User: The target is a DarT domain-containing protein from Vibrio.

Target sequence: MADRDYKSKKLIYHITSIHNLQSILTSGLQTRNQRKPMVDVANHEILNGRELHGLDKMVPFHFFADNPFDGRVQKDHPTETFVFIAVARNVAEQQGWKISAKHPLNGEFKLLDYAAGMDAIDWDLMNKREYTSPEGKSVCMAECLAPQTVPVSDFQRIYVKTPKDKETVESILRDVRVRCNVDVNEWMFAR

Starting nanobody, numbered sequentially along the chain: QVQLVESGGGLVQPGGSLRLSCAASGSIDDLSIMGWYRQAPGKQRELVAHIFGLGGTNYADSVKGRFTISRDNAKNTVYLQMNSLKPEDTAVYYCNERLGGSSWYLRDIIPGYGSWGQGTQVTVSS

Folding the sequences together gives this model.
């Protein structure tokens, strides 16, 4: 608890289903307009606010795993096996990724350039991980957003919950002839 | 998993009003963005309105000033008051619940991500 310093960490994390990995390891983490959606919602859906307009074209990452978003996704889909794809923050900085400094509670998304976004995040509140208030949860759901496909060459590593999941991911890596470190860390996932 | 049930649709003349309701089976998270979408035959599903956890709202341009989204936390229910209805409002209306920007991304790639209701038909015709 006293040792939390999420601002100084080096990685950002993308949660996804293990069933998506073969496609992701073949083609990267693609933006929405490069993927076939499961529900055909209009891609140019007009929302009041340009921030929402851009979010559907970006690949989202979070600043730590086991945040309120990741927890809710896993709770809602208890039979899915999830993995985290990690990317180095310096890749996001060098490539000009965008930041949403918190989950909007009152109808306004703000999308910031990387440097401005890192300054705007309330890191002290994020370090507390206090989920008893909407504001504490909101800050913990800050996102770093890739504006284009994230190629496999940018994947720093993949985290999985169990050694069995590691075997599955390593089999997929061999099948697609991709090298990527796979680490087991059950504490990043819902229990 | 939150289950959503829409009600309140029907047949109405142009200029009429309807109130749609969306009842959730469990507690909606204060981070939940609740929304109404609609889909006319042969068209893509499109956003009508959202309401955020602390009550902020957004509307599609085509419904601004005519539709009002609201939320009753005690009943875990979201409403869409539709006034001055036009034939082009004819569609099946769906309620949706989701979290954050990542929810738009995951909605496309995880089966059943982001709860949807079964829909309620609204028909505006003379």

Expert: Every structure and binding outcome here is computed rather than measured.

User: The first trial changes binder phenylalanine 52 to leucine and isoleucine 110 to tyrosine. What does that do to the interaction?

Expert: It is predicted to loosen it. In CDR2, Leu52 keeps Phe52's contacts with target Pro104 and Asn106 but trades Gly107 for Leu105. In CDR3, Tyr110 still rests against target His77 and Phe82 and adds a hydrogen bond to Glu80. Losing the broad ring at 52 may be costly, but the pose also shifts, and neither substitution is isolated. The starting design remains the template.

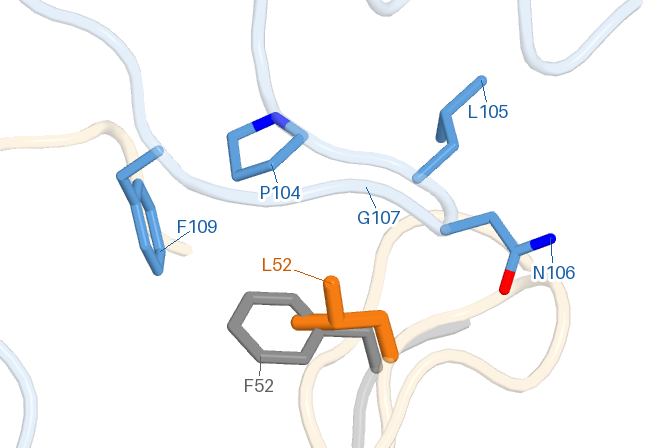
Phenylalanine 52 to leucine beside target Pro104 through Gly107, with the old side chain gray, the new one orange and target residues blue. Throughout, dashed lines are the polar contacts of just the one model drawn; the text counts only contacts that most of the models share.

User: Rate leucine 99 to asparagine with isoleucine 110 to phenylalanine as positive, negative or null for affinity.

Expert: Null, by prediction, so the template stays. In CDR3, polar Asn99 keeps Leu99's contact with target Arg72 but loses Phe69. Phe110 retains target His77 and Phe82 and also reaches Glu80. Both substitutions may be tolerated, or their effects may cancel.

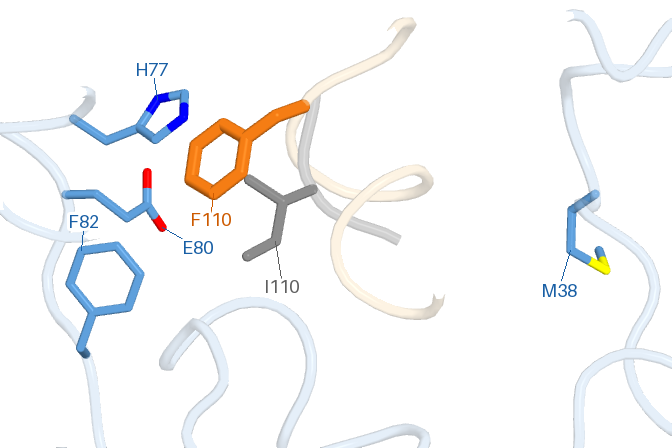
Isoleucine 110 to phenylalanine, with target Met38, His77, Glu80 and Phe82.

User: With glycine 55 to valine and tyrosine 59 to glycine, is the nanobody expected to keep, gain or lose binding?

Expert: It is expected to lose binding. In CDR2, Gly55 grazes target Leu105 and Asn106, and Tyr59's backbone hydrogen-bonds to target Asn48; neither replacement makes a lasting contact. The binder shifts, losing Asp30's salt bridge to target Lys137. Removing one glycine and introducing another may change the backbone shapes CDR2 prefers.

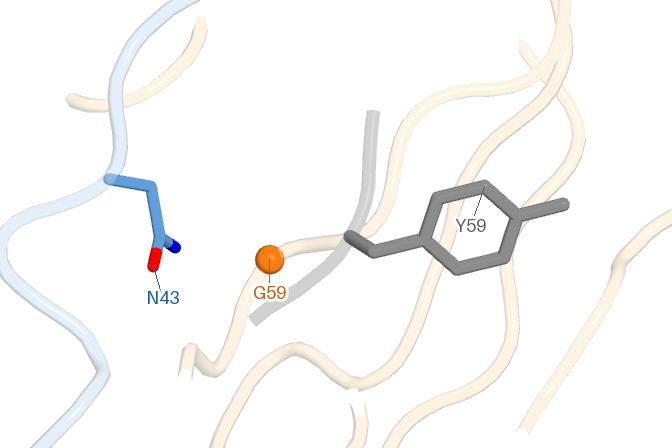
Tyrosine 59 to glycine, with target Asn43 and the old binder laid onto the new pose.

User: Is glycine 101 to proline with tyrosine 113 to glycine a help, a hindrance or neither?

Expert: A predicted help, and both CDR3 substitutions enter the template. Gly101 only brushes target Leu55 and Glu143, whereas Pro101 nestles against target Pro104 and Phe109. Gly113 gives up the tyrosine's packing with target Val73 and His77. Proline plausibly supplies nonpolar surface and stiffens the loop, though the gain belongs to the pair.

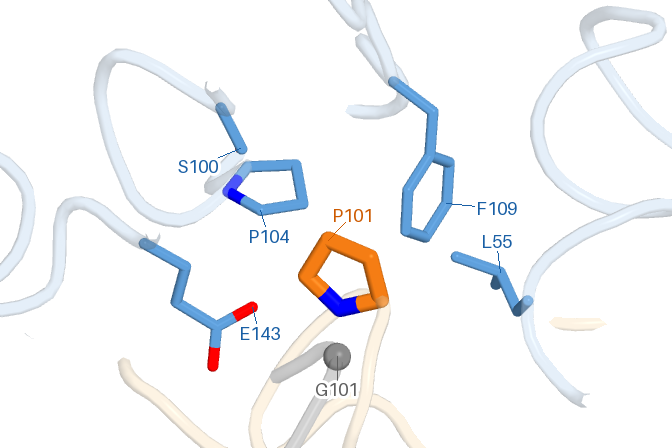
Glycine 101 to proline, with target Leu55, Pro104, Phe109 and Glu143.

User: Is leucine 54 to valine with isoleucine 110 to glutamine a downgrade from the template?

Expert: Yes, a predicted downgrade. In CDR2, Val54 preserves the backbone hydrogen bond to target Leu105. Gln110 merely skims target His77, where isoleucine packs against both His77 and Phe82. The pose moves, and binder Leu31 loses target His103. A polar amide may suit that aromatic patch poorly, although valine could also contribute.

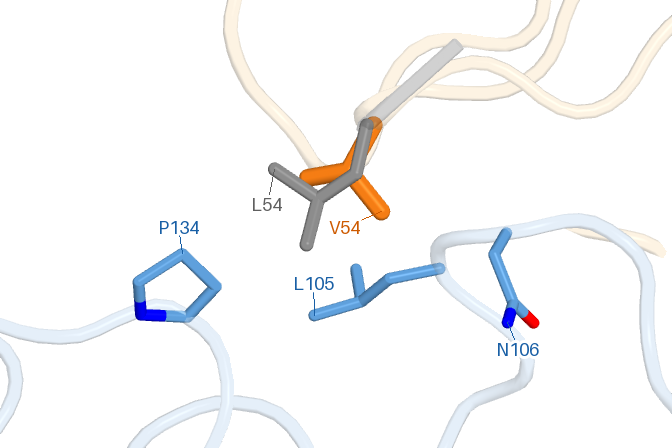
Leucine 54 to valine, with target Leu105, Asn106 and Pro134.

User: Categorise aspartate 29 to tryptophan with glycine 100 to serine: affinity-enhancing, affinity-reducing or affinity-neutral.

Expert: Affinity-enhancing, as modelled, and both join the template. In CDR1, Asp29's salt bridge to target Arg72 gives way to Trp29 packing against Pro68, Arg72 and Met141. In CDR3, Gly100 hardly reaches target His103, while Ser100 meets target Phe69 and hydrogen-bonds to Glu143. A broad indole suits both nonpolar neighbours and arginine, and serine adds a hydroxyl with little bulk, so either could help.

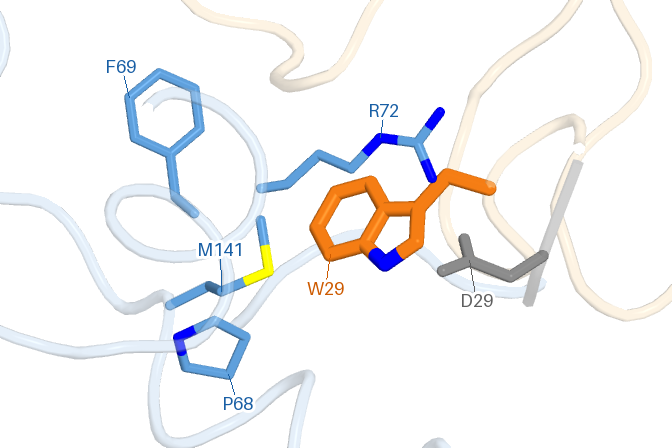
Aspartate 29 to tryptophan, with target Pro68, Phe69, Arg72 and Met141.

User: What do glycine 56 to serine and isoleucine 109 to leucine do to the interaction?

Expert: They loosen it in the prediction. In CDR2, Gly56's backbone hydrogen bond to target Asn106 is replaced by serine bonds to the backbone of Asn106 and Gly107. In CDR3, Leu109 keeps a backbone bond to target Asn20 but loses isoleucine's bond to Ser17 and its packing against Thr16, Phe69, Val73 and Phe82. Those losses, or reduced flexibility at 56, could be responsible.

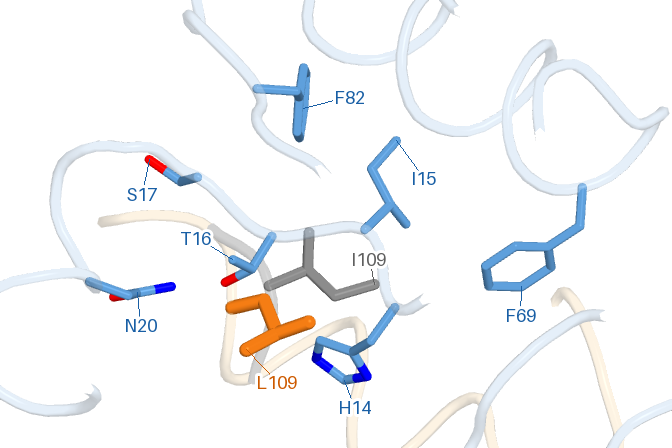
Isoleucine 109 to leucine, with target Thr16, Ser17, Asn20, Phe69 and Phe82.

User: Is tyrosine 59 to phenylalanine with leucine 106 to phenylalanine positive, negative or null for affinity?

Expert: The prediction is null, leaving the template unchanged. Binder position 59 now has no stable target contact with either ring. In CDR3, Leu106 leans on target His77, which Phe106 only grazes. Neither position seems to contribute much in this pose.

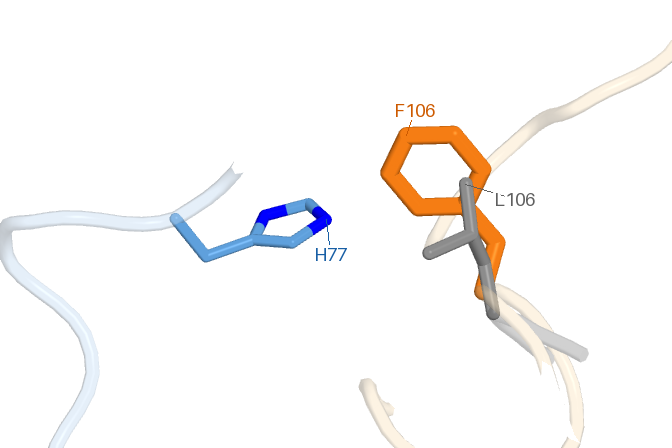
Leucine 106 to phenylalanine, with target His77.

User: Should leucine 54 to valine with leucine 99 to methionine keep, gain or lose binding?

Expert: It is predicted to lose binding. Val54 retains leucine's contacts with target Leu105 and Pro134, while Met99 keeps target Phe69 and Arg72 and adds Val73. The contacts do not explain the decline. Val54 now appears in two unfavorable trials, but never alone.

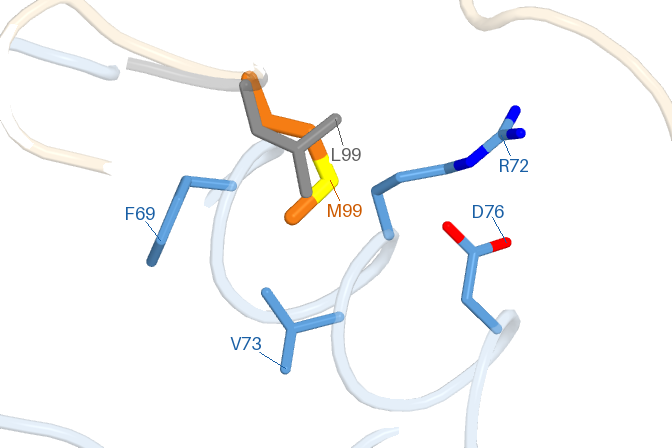
Leucine 99 to methionine, with target Phe69, Arg72, Val73 and Asp76.

User: What is the verdict on leucine 106 to histidine with aspartate 108 to serine: help, hindrance or neither?

Expert: Neither, as computed, so the template stands. His106 loses leucine's contact with target His77. Nearby in CDR3, Ser108 gives up aspartate's salt bridges to target Arg32 and Arg35 and makes a backbone hydrogen bond to Asn20. Those bridges may be worth little, or new contacts, including binder Ser102 against target Leu55, may compensate.

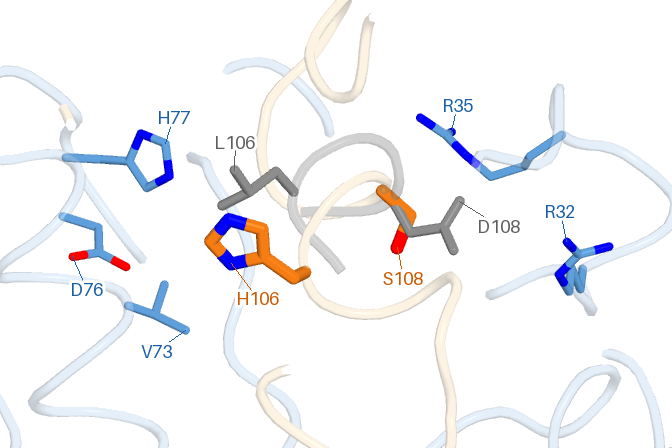
Aspartate 108 to serine and leucine 106 to histidine, with target Arg32, Arg35 and His77.

User: Does isoleucine 33 to histidine with histidine 50 to isoleucine count as a downgrade?

Expert: Yes, a modelled downgrade. In CDR1, His33 keeps isoleucine's contact with target His103 and adds hydrogen bonds to it and to Pro104's backbone. In CDR2, Ile50 still touches target Leu47 but loses histidine's packing and hydrogen bond with Ile46. The new bonds may not repay that loss or the cost of burying a polar ring.

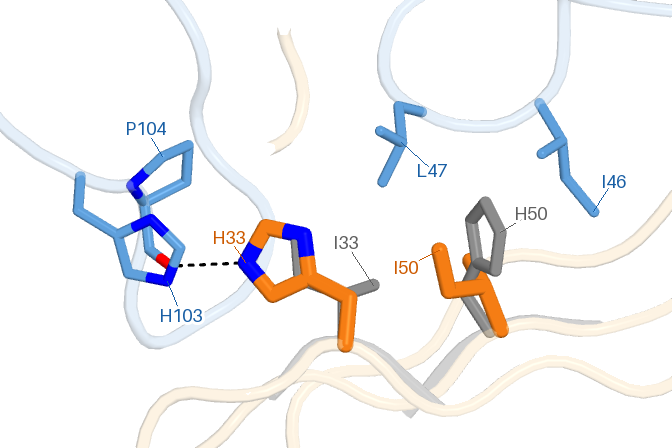
Isoleucine 33 to histidine and histidine 50 to isoleucine, with target Ile46, Leu47, His103 and Pro104.

User: Categorise arginine 107 to tyrosine with isoleucine 109 to leucine: enhancing, reducing or neutral for affinity.

Expert: Enhancing, by prediction, and the template takes both. In CDR3, Arg107 scarcely meets target Pro37, whereas Tyr107 settles against target Val73. Leu109 again sheds isoleucine's packing, but now lies against target Asn20 and Arg35. The pose shifts, bringing binder Ser103 onto target Phe69 and binder Tyr105 onto target His14, while binder Ser100 loses its hydrogen bond. Given the earlier Leu109 result, its effect may depend on its partner, or Tyr107 may outweigh it.

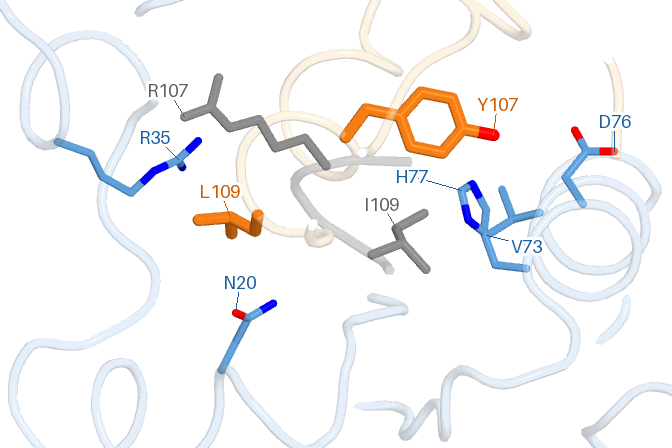
Isoleucine 109 to leucine and arginine 107 to tyrosine, with target Asn20, Arg35 and Val73 and the old binder laid onto the new pose.

User: Say what tryptophan 29 to aspartate with serine 100 to proline does to the interaction.

Expert: It is expected to loosen it. Asp29 forms salt bridges with target Arg72 and Lys137 but forfeits tryptophan's packing against Pro68, Arg72 and Met141. Pro100 keeps serine's contact with target Phe69 and adds Met141 and Glu143. Charge pairing may be a poor replacement for the indole, or proline may strain the loop.

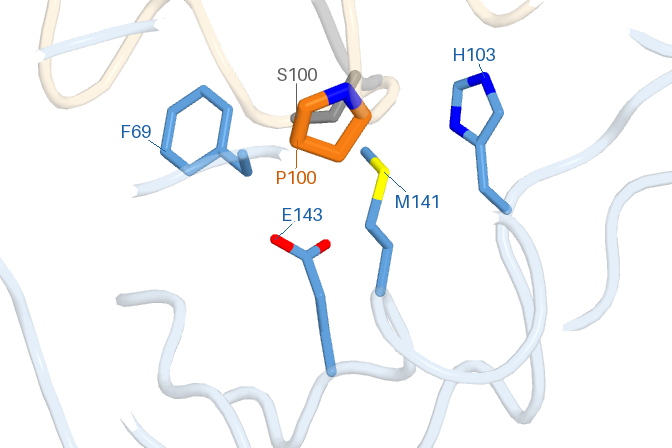
Serine 100 to proline, with target Phe69, His103, Met141 and Glu143.

User: Rate tryptophan 29 to tyrosine with serine 100 to glycine: positive, negative or null.

Expert: Negative for predicted affinity. Tyr29 holds target Arg72 but misses Pro68 and Met141. Gly100 loses serine's contact with target Phe69 and only brushes His103. Both smaller residues cover less of the target, which probably matters, though their shares cannot be separated.

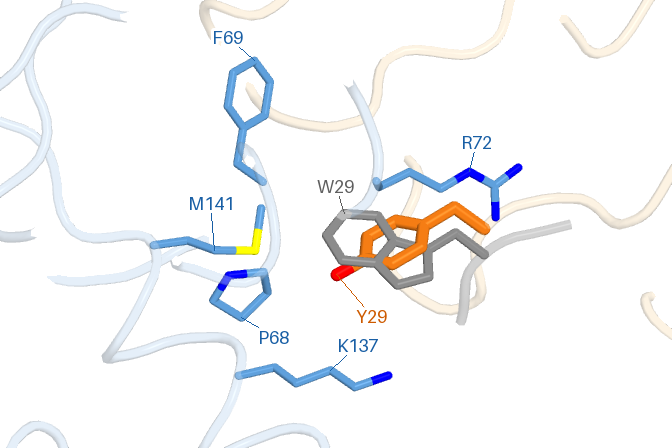
Tryptophan 29 to tyrosine, with target Pro68, Arg72 and Met141.

User: With glutamate 97 to leucine and arginine 98 to asparagine, is binding kept, gained or lost?

Expert: Binding is predicted to weaken. In CDR3, Glu97 forms a salt bridge with target Arg72, despite sitting near the like-charged Asp76; Leu97 makes no persistent contact. Arg98 skims target Leu47, whereas Asn98 packs against target Ile46. Binder Tyr107 also loses target Val73. The salt bridge may be worth more than relief from the repulsion.

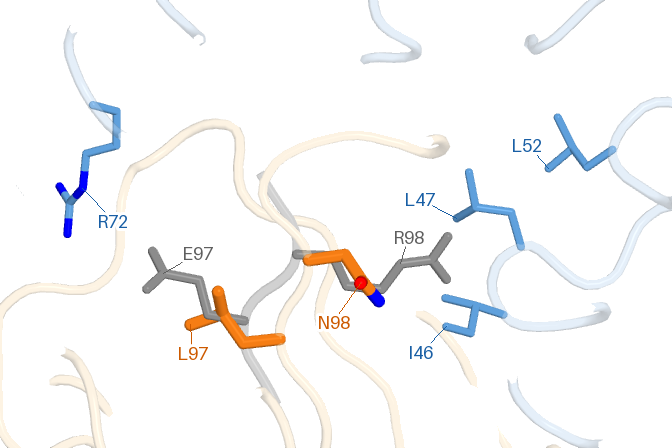
Arginine 98 to asparagine and glutamate 97 to leucine, with target Ile46, Leu47 and Arg72.

User: Which design is best overall?

Expert: The template carrying Trp29, Ser100, Pro101, Tyr107, Leu109 and Gly113. It is predicted to bind far better than the start, with a confidently modelled interface.

Its sequence: QVQLVESGGGLVQPGGSLRLSCAASGSIWDLSIMGWYRQAPGKQRELVAHIFGLGGTNYADSVKGRFTISRDNAKNTVYLQMNSLKPEDTAVYYCNERLSPSSWYLYDLIPGGGSWGQGTQVTVSS

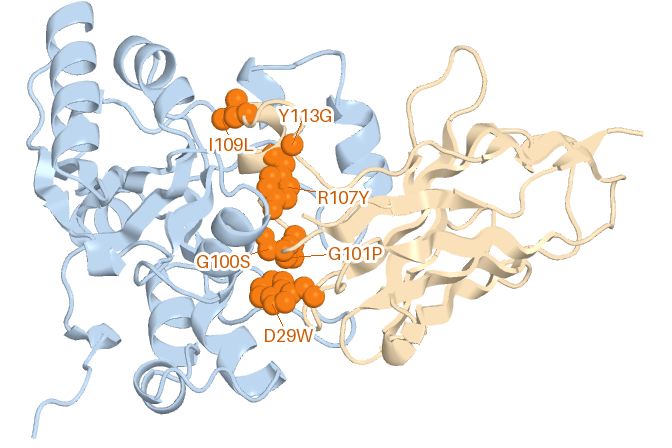
The final complex, with the target pale blue, the binder pale orange and side chains that differ from the start as orange spheres.

User: What does this target want from a binder?

Expert: The predictions favor close packing, although every substitution comes paired, so individual preferences are inferences. They point to a large aromatic at binder 29 against target Pro68, Arg72 and Met141, a small serine at 100 beside target Phe69, and proline at 101 against target Pro104 and Phe109. They also favor tyrosine at 107, on target Val73, together with leucine at 109.

Worth keeping are binder Phe52 and Leu54 along the target loop around Leu105, an acid at 97 facing target Arg72, and a hydrophobic residue at 110 against target His77 and Phe82. Binder Leu31 and Tyr105 also carry the modelled interface, but go untested.

The predictions discourage pairs that shrink Trp29, remove the charges at 97 and 98, or replace the CDR2 glycines at 55 or 56. Extra hydrogen bonds or salt bridges do not reliably improve predicted binding when packing is lost alongside them.